Researcher: The target is the phosphotransferase system (PTS) lichenan-specific enzyme IIB component.

Target sequence: MNILLCCAAGMSTSLLVTKMEKSAQEQSTEYKIWAVPGDSVRNHIDQADVLLLGPQVRYLLPQLKKLGEEKGVPVDVINPVHYGTCNGEQVLKFAVQLVSK

Starting nanobody, numbered sequentially: QVQLVESGGALVQPGGSLRLSCAASGFTFDDYVTRWYRQAPGKEREWVAGILSGTGYISYEDSVKGRFTISRDDARNTVYLQMNSLKPEDTAVYYCAKRIISLGEPSPDYWGQGTQVTVSS

Predicted complex (target, then binder):
Amino acid sequence: MNILLCCAAGMSTSLLVTKMEKSAQEQSTEYKIWAVPGDSVRNHIDQADVLLLGPQVRYLLPQLKKLGEEKGVPVDVINPVHYGTCNGEQVLKFAVQLVSK
Amino acid sequence: QVQLVESGGALVQPGGSLRLSCAASGFTFDDYVTRWYRQAPGKEREWVAGILSGTGYISYEDSVKGRFTISRDDARNTVYLQMNSLKPEDTAVYYCAKRIISLGEPSPDYWGQGTQVTVSS
């Protein structure tokens, strides 16, 4: 499962990705998890099964959701509590839920 | 060549039950999502339920929770939608769609032809 994150530069994005990868190792499903800045999303979205937005870039949701619809990629915003606490397990669960819909 | 075939649609009275099947041929991947959609006349197609083969995660649209159950039979390469307590509002053409989840190239959605469900007295 290819999970793309879009977060603000200089945030705890790399830690969140690391925590998500750690949670993913406990599962039989393979995951690829990476993050890009908002202006790079178009270059990466074709490789993604799902796009997750950090709360600080929520303002990008309307345009990125439209792009996701064109590419068959669901898009939504990460719960601010899970993002702020770097809760990799809950963010990974959120990605899985979003792909199922 | 991937083909999806829905079956099990019928005319049924309110409160009745149906089981829809989504049989796949030429689909041999271990990690995929299967979704059920429905479309009533003059309305947009709506998502009903989904199942991930890899994680086993299952999700339902709120109006069908507790009445519909999605399941799979890997030996038959078939996904089911058990529909109980059917209502006139459930009348629609039901479609299944499958998408391969891979670490490689993005997969297109594969669609079946649809099966008609009619709930009427």
């Amino acid at each position: 499962m290819n999970i793309l994150l879009c977060c603000a530069a200089g945030m705890s994005t790399s830690l969140l990705v690391t925590k998500m990868e750690k949670s993913a190792q406990e599962q039989s499903t393979e995951y690829k998890i990476w993050a890009v800045p908002g202006d790079s999303v178009r270059n990466h979205i074709d490789q993604a099964d799902v796009l997750l937005l950090g709360p600080q870039v929520r303002y990008l949701l309307p345009q990125l959701k439209k792009l996701g619809e064109e590419k068959g990629v669901p898009v939504d915003v990460i719960n601010p509590v899970h993002y702020g606490t770097c809760n990799g397990e809950q963010v990974l669960k959120f990605a899985v839920q979003l792909v199922s819909k | 060549q991937v083909q999806l075939v829905e079956s099990g649609g019928a005319l049924v009275q309110p409160g009745g039950s149906l089981r829809l099947s989504c049989a796949a041929s030429g689909f041999t991947f271990d990690d995929y999502v299967t979704r059920w959609y429905r479309q009533a006349p003059g309305k947009e197609r709506e998502w009903v339920a989904g199942i991930l083969s890899g994680t086993g995660y299952i999700s339902y649209e709120d109006s069908v929770k507790g009445r519909f159950t999605i399941s799979r039979d890997d030996a038959r390469n078939t996904v089911y939608l058990q529909m109980n307590s059917l209502k006139p509002e459930d009348t629609a053409v039901y479609y299944c769609a499958k998408r391969i989840i891979s670490l490689g190239e993005p997969s297109p959605d594969y669609w079946g032809q649809g099966t008609q469900v009619t709930v009427s007295s």

Modeller: Every structure and effect on binding here is computed from a predicted interface rather than measured.

Researcher: Does the binder mutant with Thr55Gly and Arg99Ala bind more tightly than the starting design?

Modeller: No, predicted binding is weaker. Thr55 in CDR2 rests against target Thr29, and Arg99 in CDR3 hydrogen-bonds to the backbone of target Gly72. Trimming both plausibly removes those contacts, though the mutant cannot be placed reliably.

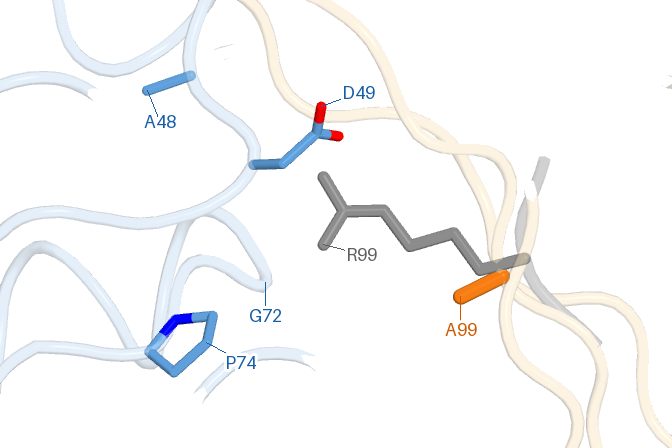
Arg99Ala overlaid on the earlier pose, with the old side chain gray, the new one orange, and target residues including Asp49 and Gly72 blue. Throughout, dashed lines are the polar contacts of just the one model drawn; some don't hold up in repeat predictions, and the text doesn't count them.

Researcher: Do Arg35Gln and Ser59Trp strengthen the binder's hold?

Modeller: No, modelled binding gets weaker, and the pose is uncertain. Arg35 in CDR1 hydrogen-bonds to the backbone of target Val99 and Lys101, and Ser59 in CDR2 to target Ser100. Glutamine may lack the reach, or tryptophan may crowd the site.

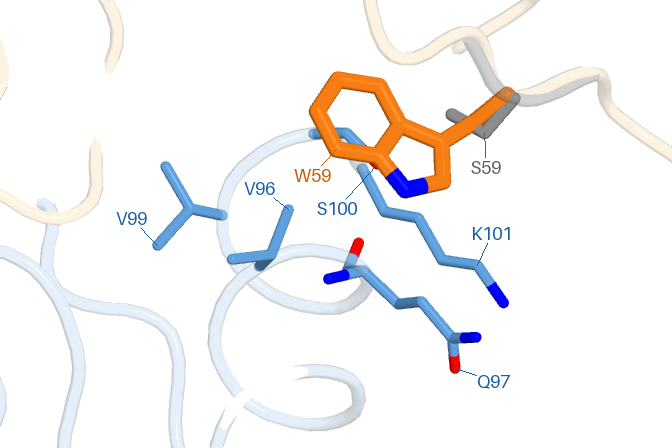
Ser59Trp overlaid on the earlier pose, near target Ser100 and Lys101.

Researcher: True or false: with Thr34Val and Ser102Arg, the binder no longer binds as well.

Modeller: False; it is predicted to bind better, so both carry forward. Binder position 34 in CDR1 has no steady contact either way, and 102 in CDR3 keeps its backbone hydrogen bond to target Asn2. Binder Thr55 and Gly104 gain backbone hydrogen bonds to target Thr29 and Asn2, respectively, while Arg35 trades its hydrogen bonds for packing against target Ser100. The benefit may be indirect.

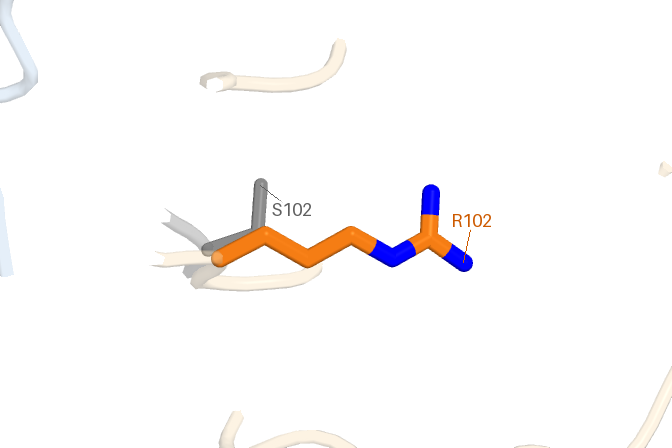
Ser102Arg, with no target residue close enough to draw.

Researcher: True or false: adding Arg35His and Ile101Leu makes it a weaker binder.

Modeller: True, it is predicted to be far weaker, with no dependable pose. Arg35 lies against target Ser100 and Lys101, and Ile101 in CDR3 against target Met1. Histidine is shorter and mostly neutral, and leucine branches differently, so either could spoil the fit.

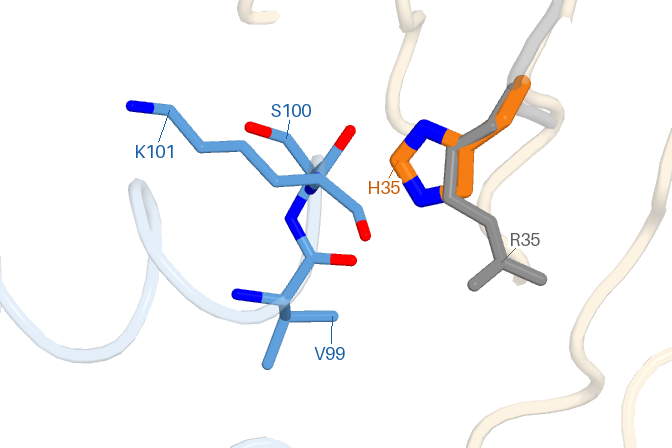
Arg35His overlaid on the earlier pose, near target Ser100 and Lys101.

Researcher: Is binding preserved with Tyr57Thr and Arg99Trp?

Modeller: No, computed binding is greatly reduced, and the new contacts are uncertain. Tyr57 in CDR2 covers target Val96, Gln97 and Ser100, probably too wide a patch for threonine. Tryptophan may also forfeit arginine's bond to target Gly72.

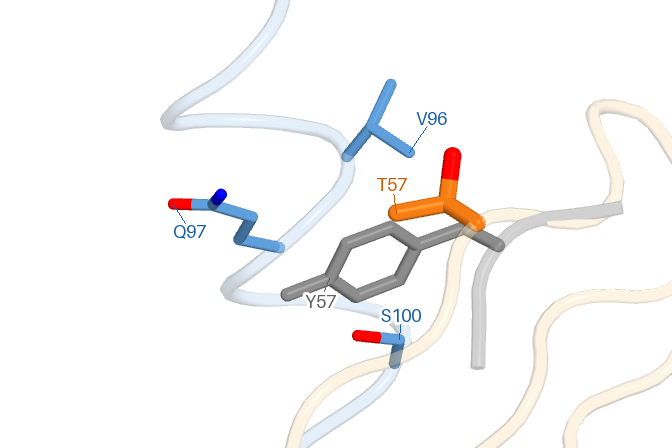
Tyr57Thr beside target Val96, Gln97 and Ser100.

Researcher: Does the mutant with Arg99Thr and Arg102Gln bind more tightly than the best design so far?

Modeller: No, predicted binding is much weaker, without a reliable pose. Arg102 meets target Asn2 through its backbone, which glutamine could also do. Threonine's short reach toward target Gly72 is a likelier cause, though both mutations remove positive charge.

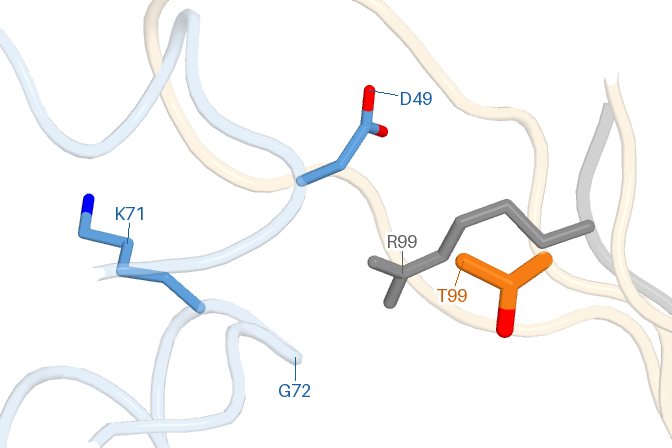
Arg99Thr overlaid on the earlier pose, near target Asp49 and Gly72.

Researcher: Do Val33Trp and Ile101Tyr strengthen the hold?

Modeller: No, modelled binding gets far weaker. Val33 in CDR1 touches target Val99, and Ile101 touches target Met1. Aromatic rings may overfill these spots, though no trustworthy pose confirms it.

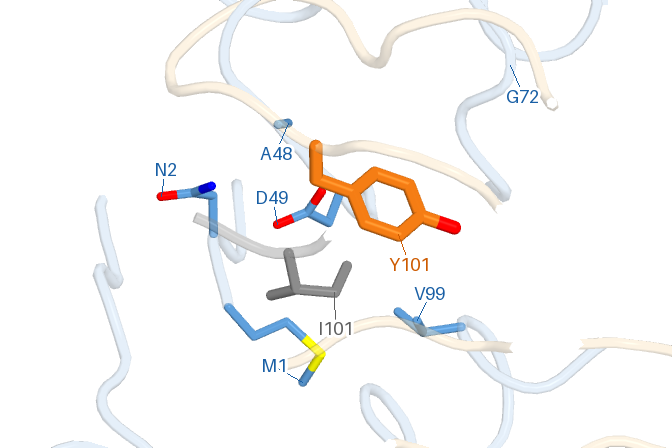
Ile101Tyr overlaid on the earlier pose, near target Met1 and Asp49.

Researcher: True or false: with Gly50Pro and Leu52Ile, it no longer binds as well.

Modeller: True, it is expected to bind much less well, and its placement is unclear. In CDR2, Gly50 grazes target Ser100 and Leu52 meets target Val96. Proline's ring could distort the backbone, or isoleucine's branching could upset the packing.

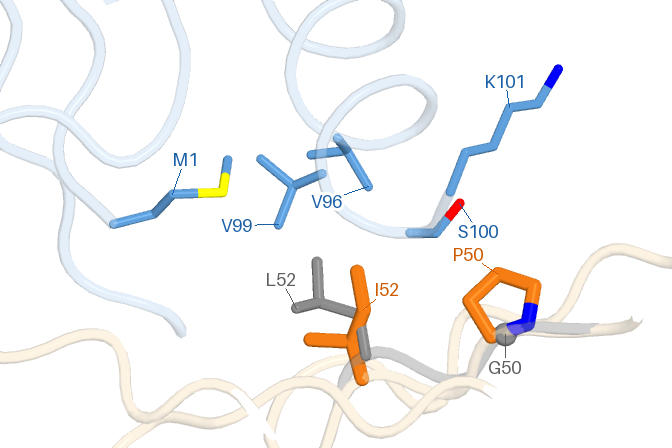
Gly50Pro and Leu52Ile overlaid on the earlier pose, near target Val96 and Ser100.

Researcher: True or false: Arg35Tyr with Gly104Tyr weakens binding.

Modeller: True, predicted binding falls sharply, leaving no clear pose. A rigid ring may fit target Ser100 and Lys101 less well than flexible arginine. In CDR3, Gly104's backbone bond to target Asn2 may depend on glycine's freedom to bend.

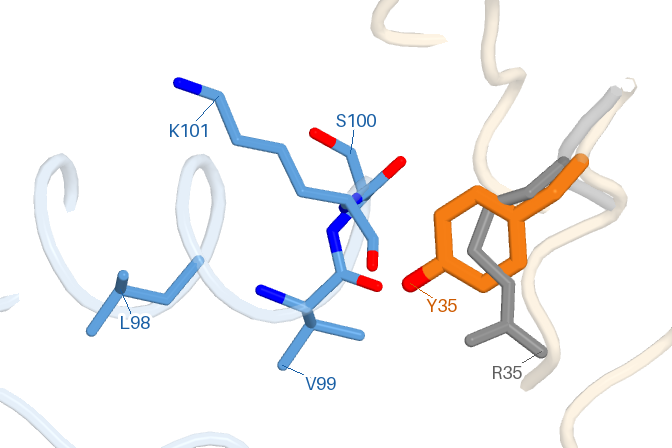
Arg35Tyr overlaid on the earlier pose, near target Ser100 and Lys101.

Researcher: Is binding preserved with Thr55Asn and Arg99Lys?

Modeller: Yes, essentially preserved in the prediction, but without a gain neither is kept. Asn55 retains the backbone bond to target Thr29 and exchanges packing there for a hydrogen bond to target Gln27. Lys99 still bonds to target Gly72, suggesting that another long, positive side chain can serve. Binder Ser107 adds a hydrogen bond to target Asp49.

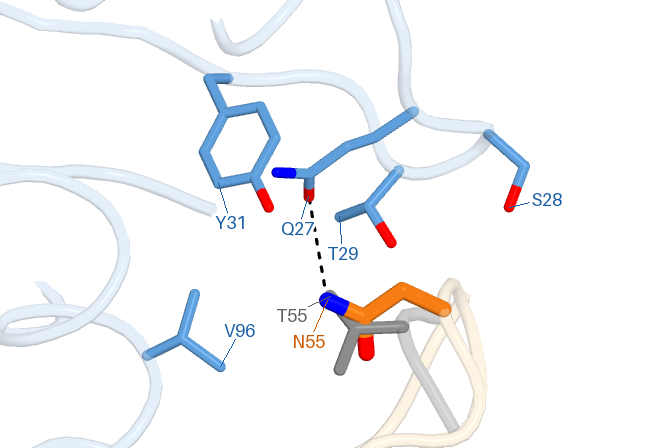
Thr55Asn beside target Gln27 and Thr29.

Researcher: Does the mutant with Leu103Tyr and Glu105Tyr bind more tightly?

Modeller: No, computed binding is essentially unchanged, so neither CDR3 mutation stays. Tyr103 extends leucine's packing from target Glu30 and Tyr31 to Lys32, while binder position 105 only brushes target Asn2 either way. Losing Val33's contact with target Val99 and Thr55's backbone bond to target Thr29 may offset that.

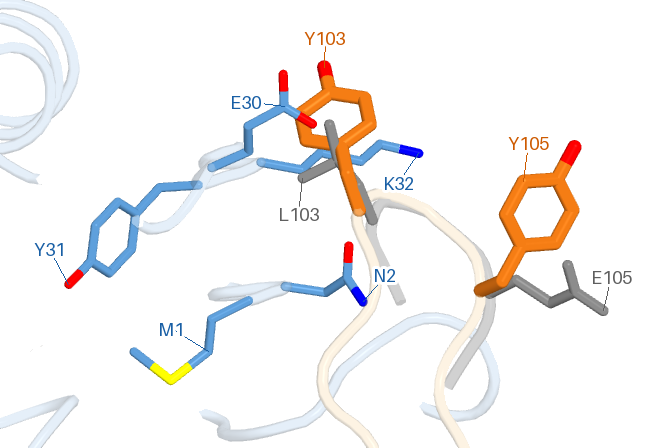
Leu103Tyr and Glu105Tyr beside target Asn2, Glu30, Tyr31 and Lys32.

Researcher: Do Arg35Thr and Tyr57Asn strengthen the hold?

Modeller: No, predicted binding gets much weaker, and the mutant cannot be positioned with confidence. Together the original side chains cover target Val96, Gln97, Ser100 and Lys101, which two small polar residues probably leave exposed.

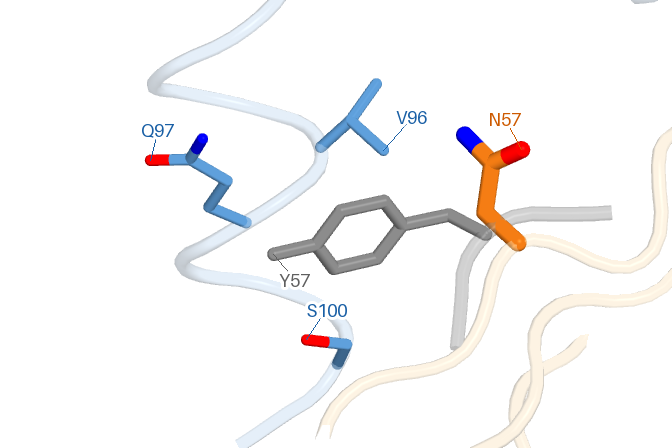
Tyr57Asn overlaid on the earlier pose, near target Val96, Gln97 and Ser100.

Researcher: True or false: with Leu52Tyr and Gly54Glu, it no longer binds as well.

Modeller: False; modelled binding improves, and both CDR2 mutations carry forward. Tyr52 keeps leucine's contact with target Val96 and also reaches Met1, so its ring seems to bridge two hydrophobic residues. Glu54 replaces glycine's backbone bond to target Thr29 with a hydrogen bond to the backbone of target Glu30. Binder Arg99 gains a salt bridge with target Asp49, while Thr55 loses its backbone bond to target Thr29. Either mutation could be responsible.

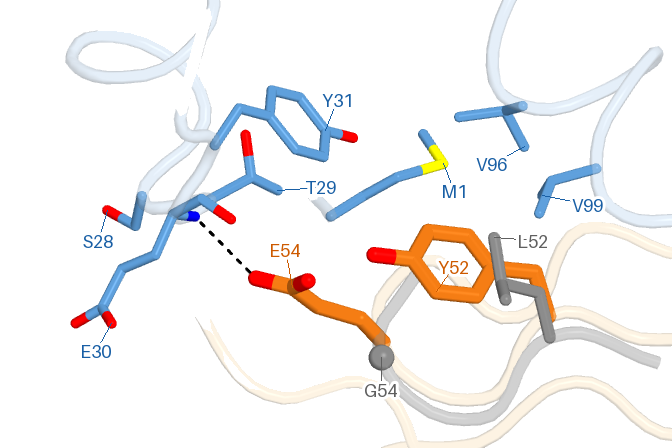
Leu52Tyr and Gly54Glu beside target Met1, Glu30 and Val96.

Researcher: True or false: adding Arg35Trp and Ile51Thr weakens binding.

Modeller: True, it is predicted to be far weaker, with its pose in doubt. Tryptophan may be too bulky for arginine's place against target Ser100 and Lys101. Ile51 in CDR2 hardly meets target Ser100, so threonine might instead disturb the binder's own packing.

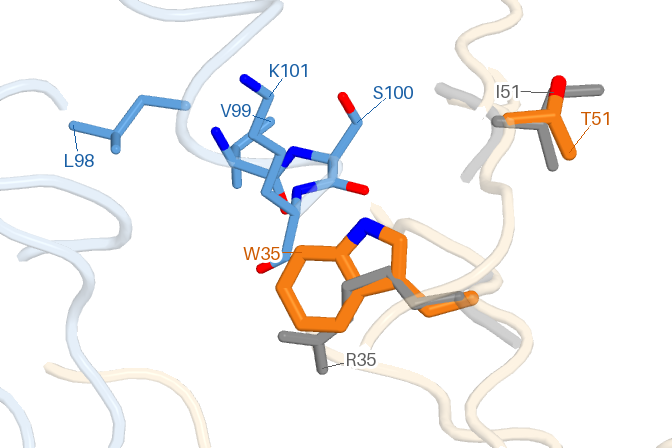
Arg35Trp and Ile51Thr overlaid on the earlier pose, near target Ser100 and Lys101.

Researcher: Is binding preserved with Val33Trp and Ile101Arg?

Modeller: No, expected binding is greatly reduced, and no reliable pose emerges. Ile101 sits against target Met1 and Asp49, where arginine might gain a salt bridge but lose hydrophobic packing. Tryptophan could again be crowding target Val99.

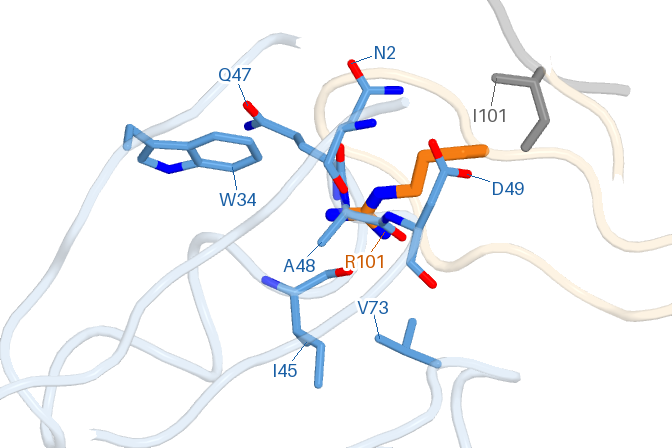
Ile101Arg overlaid on the earlier pose, near target Asn2 and Asp49.

Researcher: Does the mutant with Arg35Lys and Leu103Val bind more tightly than the best design so far?

Modeller: No, predicted binding is far weaker, and the new contacts are unresolved. Leu103 spans target Met1, Glu30, Tyr31 and Lys32, perhaps beyond valine's reach. Lysine keeps arginine's charge but may pack differently against target Ser100 and Lys101.

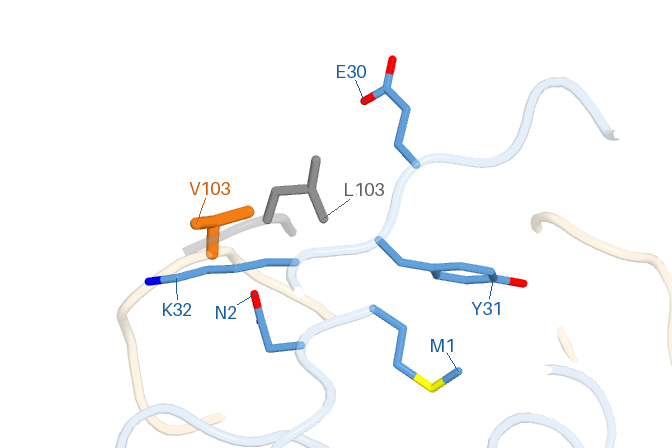
Leu103Val overlaid on the earlier pose, near target Met1, Glu30 and Tyr31.

Researcher: Do Asp30Ser and Ile58Thr strengthen the hold?

Modeller: Yes, they strengthen predicted binding, and both are kept. Neither binder position, in CDR1 and CDR2 respectively, touches the target steadily before or after. Ser107 gains a hydrogen bond to target Asp49 and Ile101 loses contact with target Met1, which does not clearly explain the improvement.

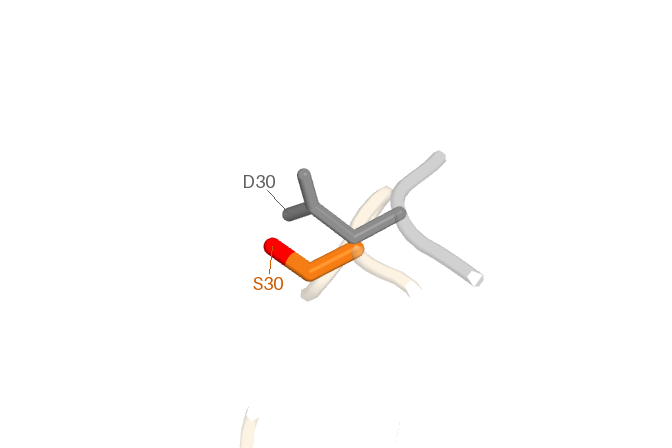
Asp30Ser, with no target residue close enough to draw.

Researcher: Which design is best overall?

Modeller: The one combining Asp30Ser, Thr34Val, Leu52Tyr, Gly54Glu, Ile58Thr and Ser102Arg. It is predicted to bind far better than the start, with moderate confidence in its interface.

Final sequence: QVQLVESGGALVQPGGSLRLSCAASGFTFSDYVVRWYRQAPGKEREWVAGIYSETGYTSYEDSVKGRFTISRDDARNTVYLQMNSLKPEDTAVYYCAKRIIRLGEPSPDYWGQGTQVTVSS

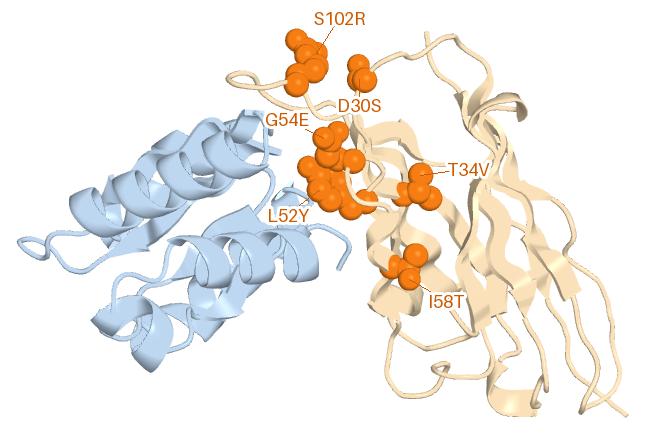
The final complex, with the target pale blue, the binder pale orange and the changed side chains as orange spheres.

Researcher: What does this target want from a binder?

Modeller: The mutations come in pairs, so single-position preferences are inferences. Along target Val96 to Lys101, the predictions favor a compact binder Val33, aromatic Tyr52 and Tyr57, a small hydrogen-bonding Ser59, and Arg35, which again bonds to the target backbone in the final design. Framework Trp47 adds packing against target Lys101.

In CDR3, they favor a long, positive residue at 99, facing target Asp49 and the Gly72 backbone, with isoleucine at 101 and leucine or tyrosine at 103. Binder Arg102 and Gly104 supply backbone bonds to target Asn2.

In the binder, they argue against replacing Arg35, even with lysine, shrinking Tyr57, removing the charge at 99, or adding bulk at 33 and 101.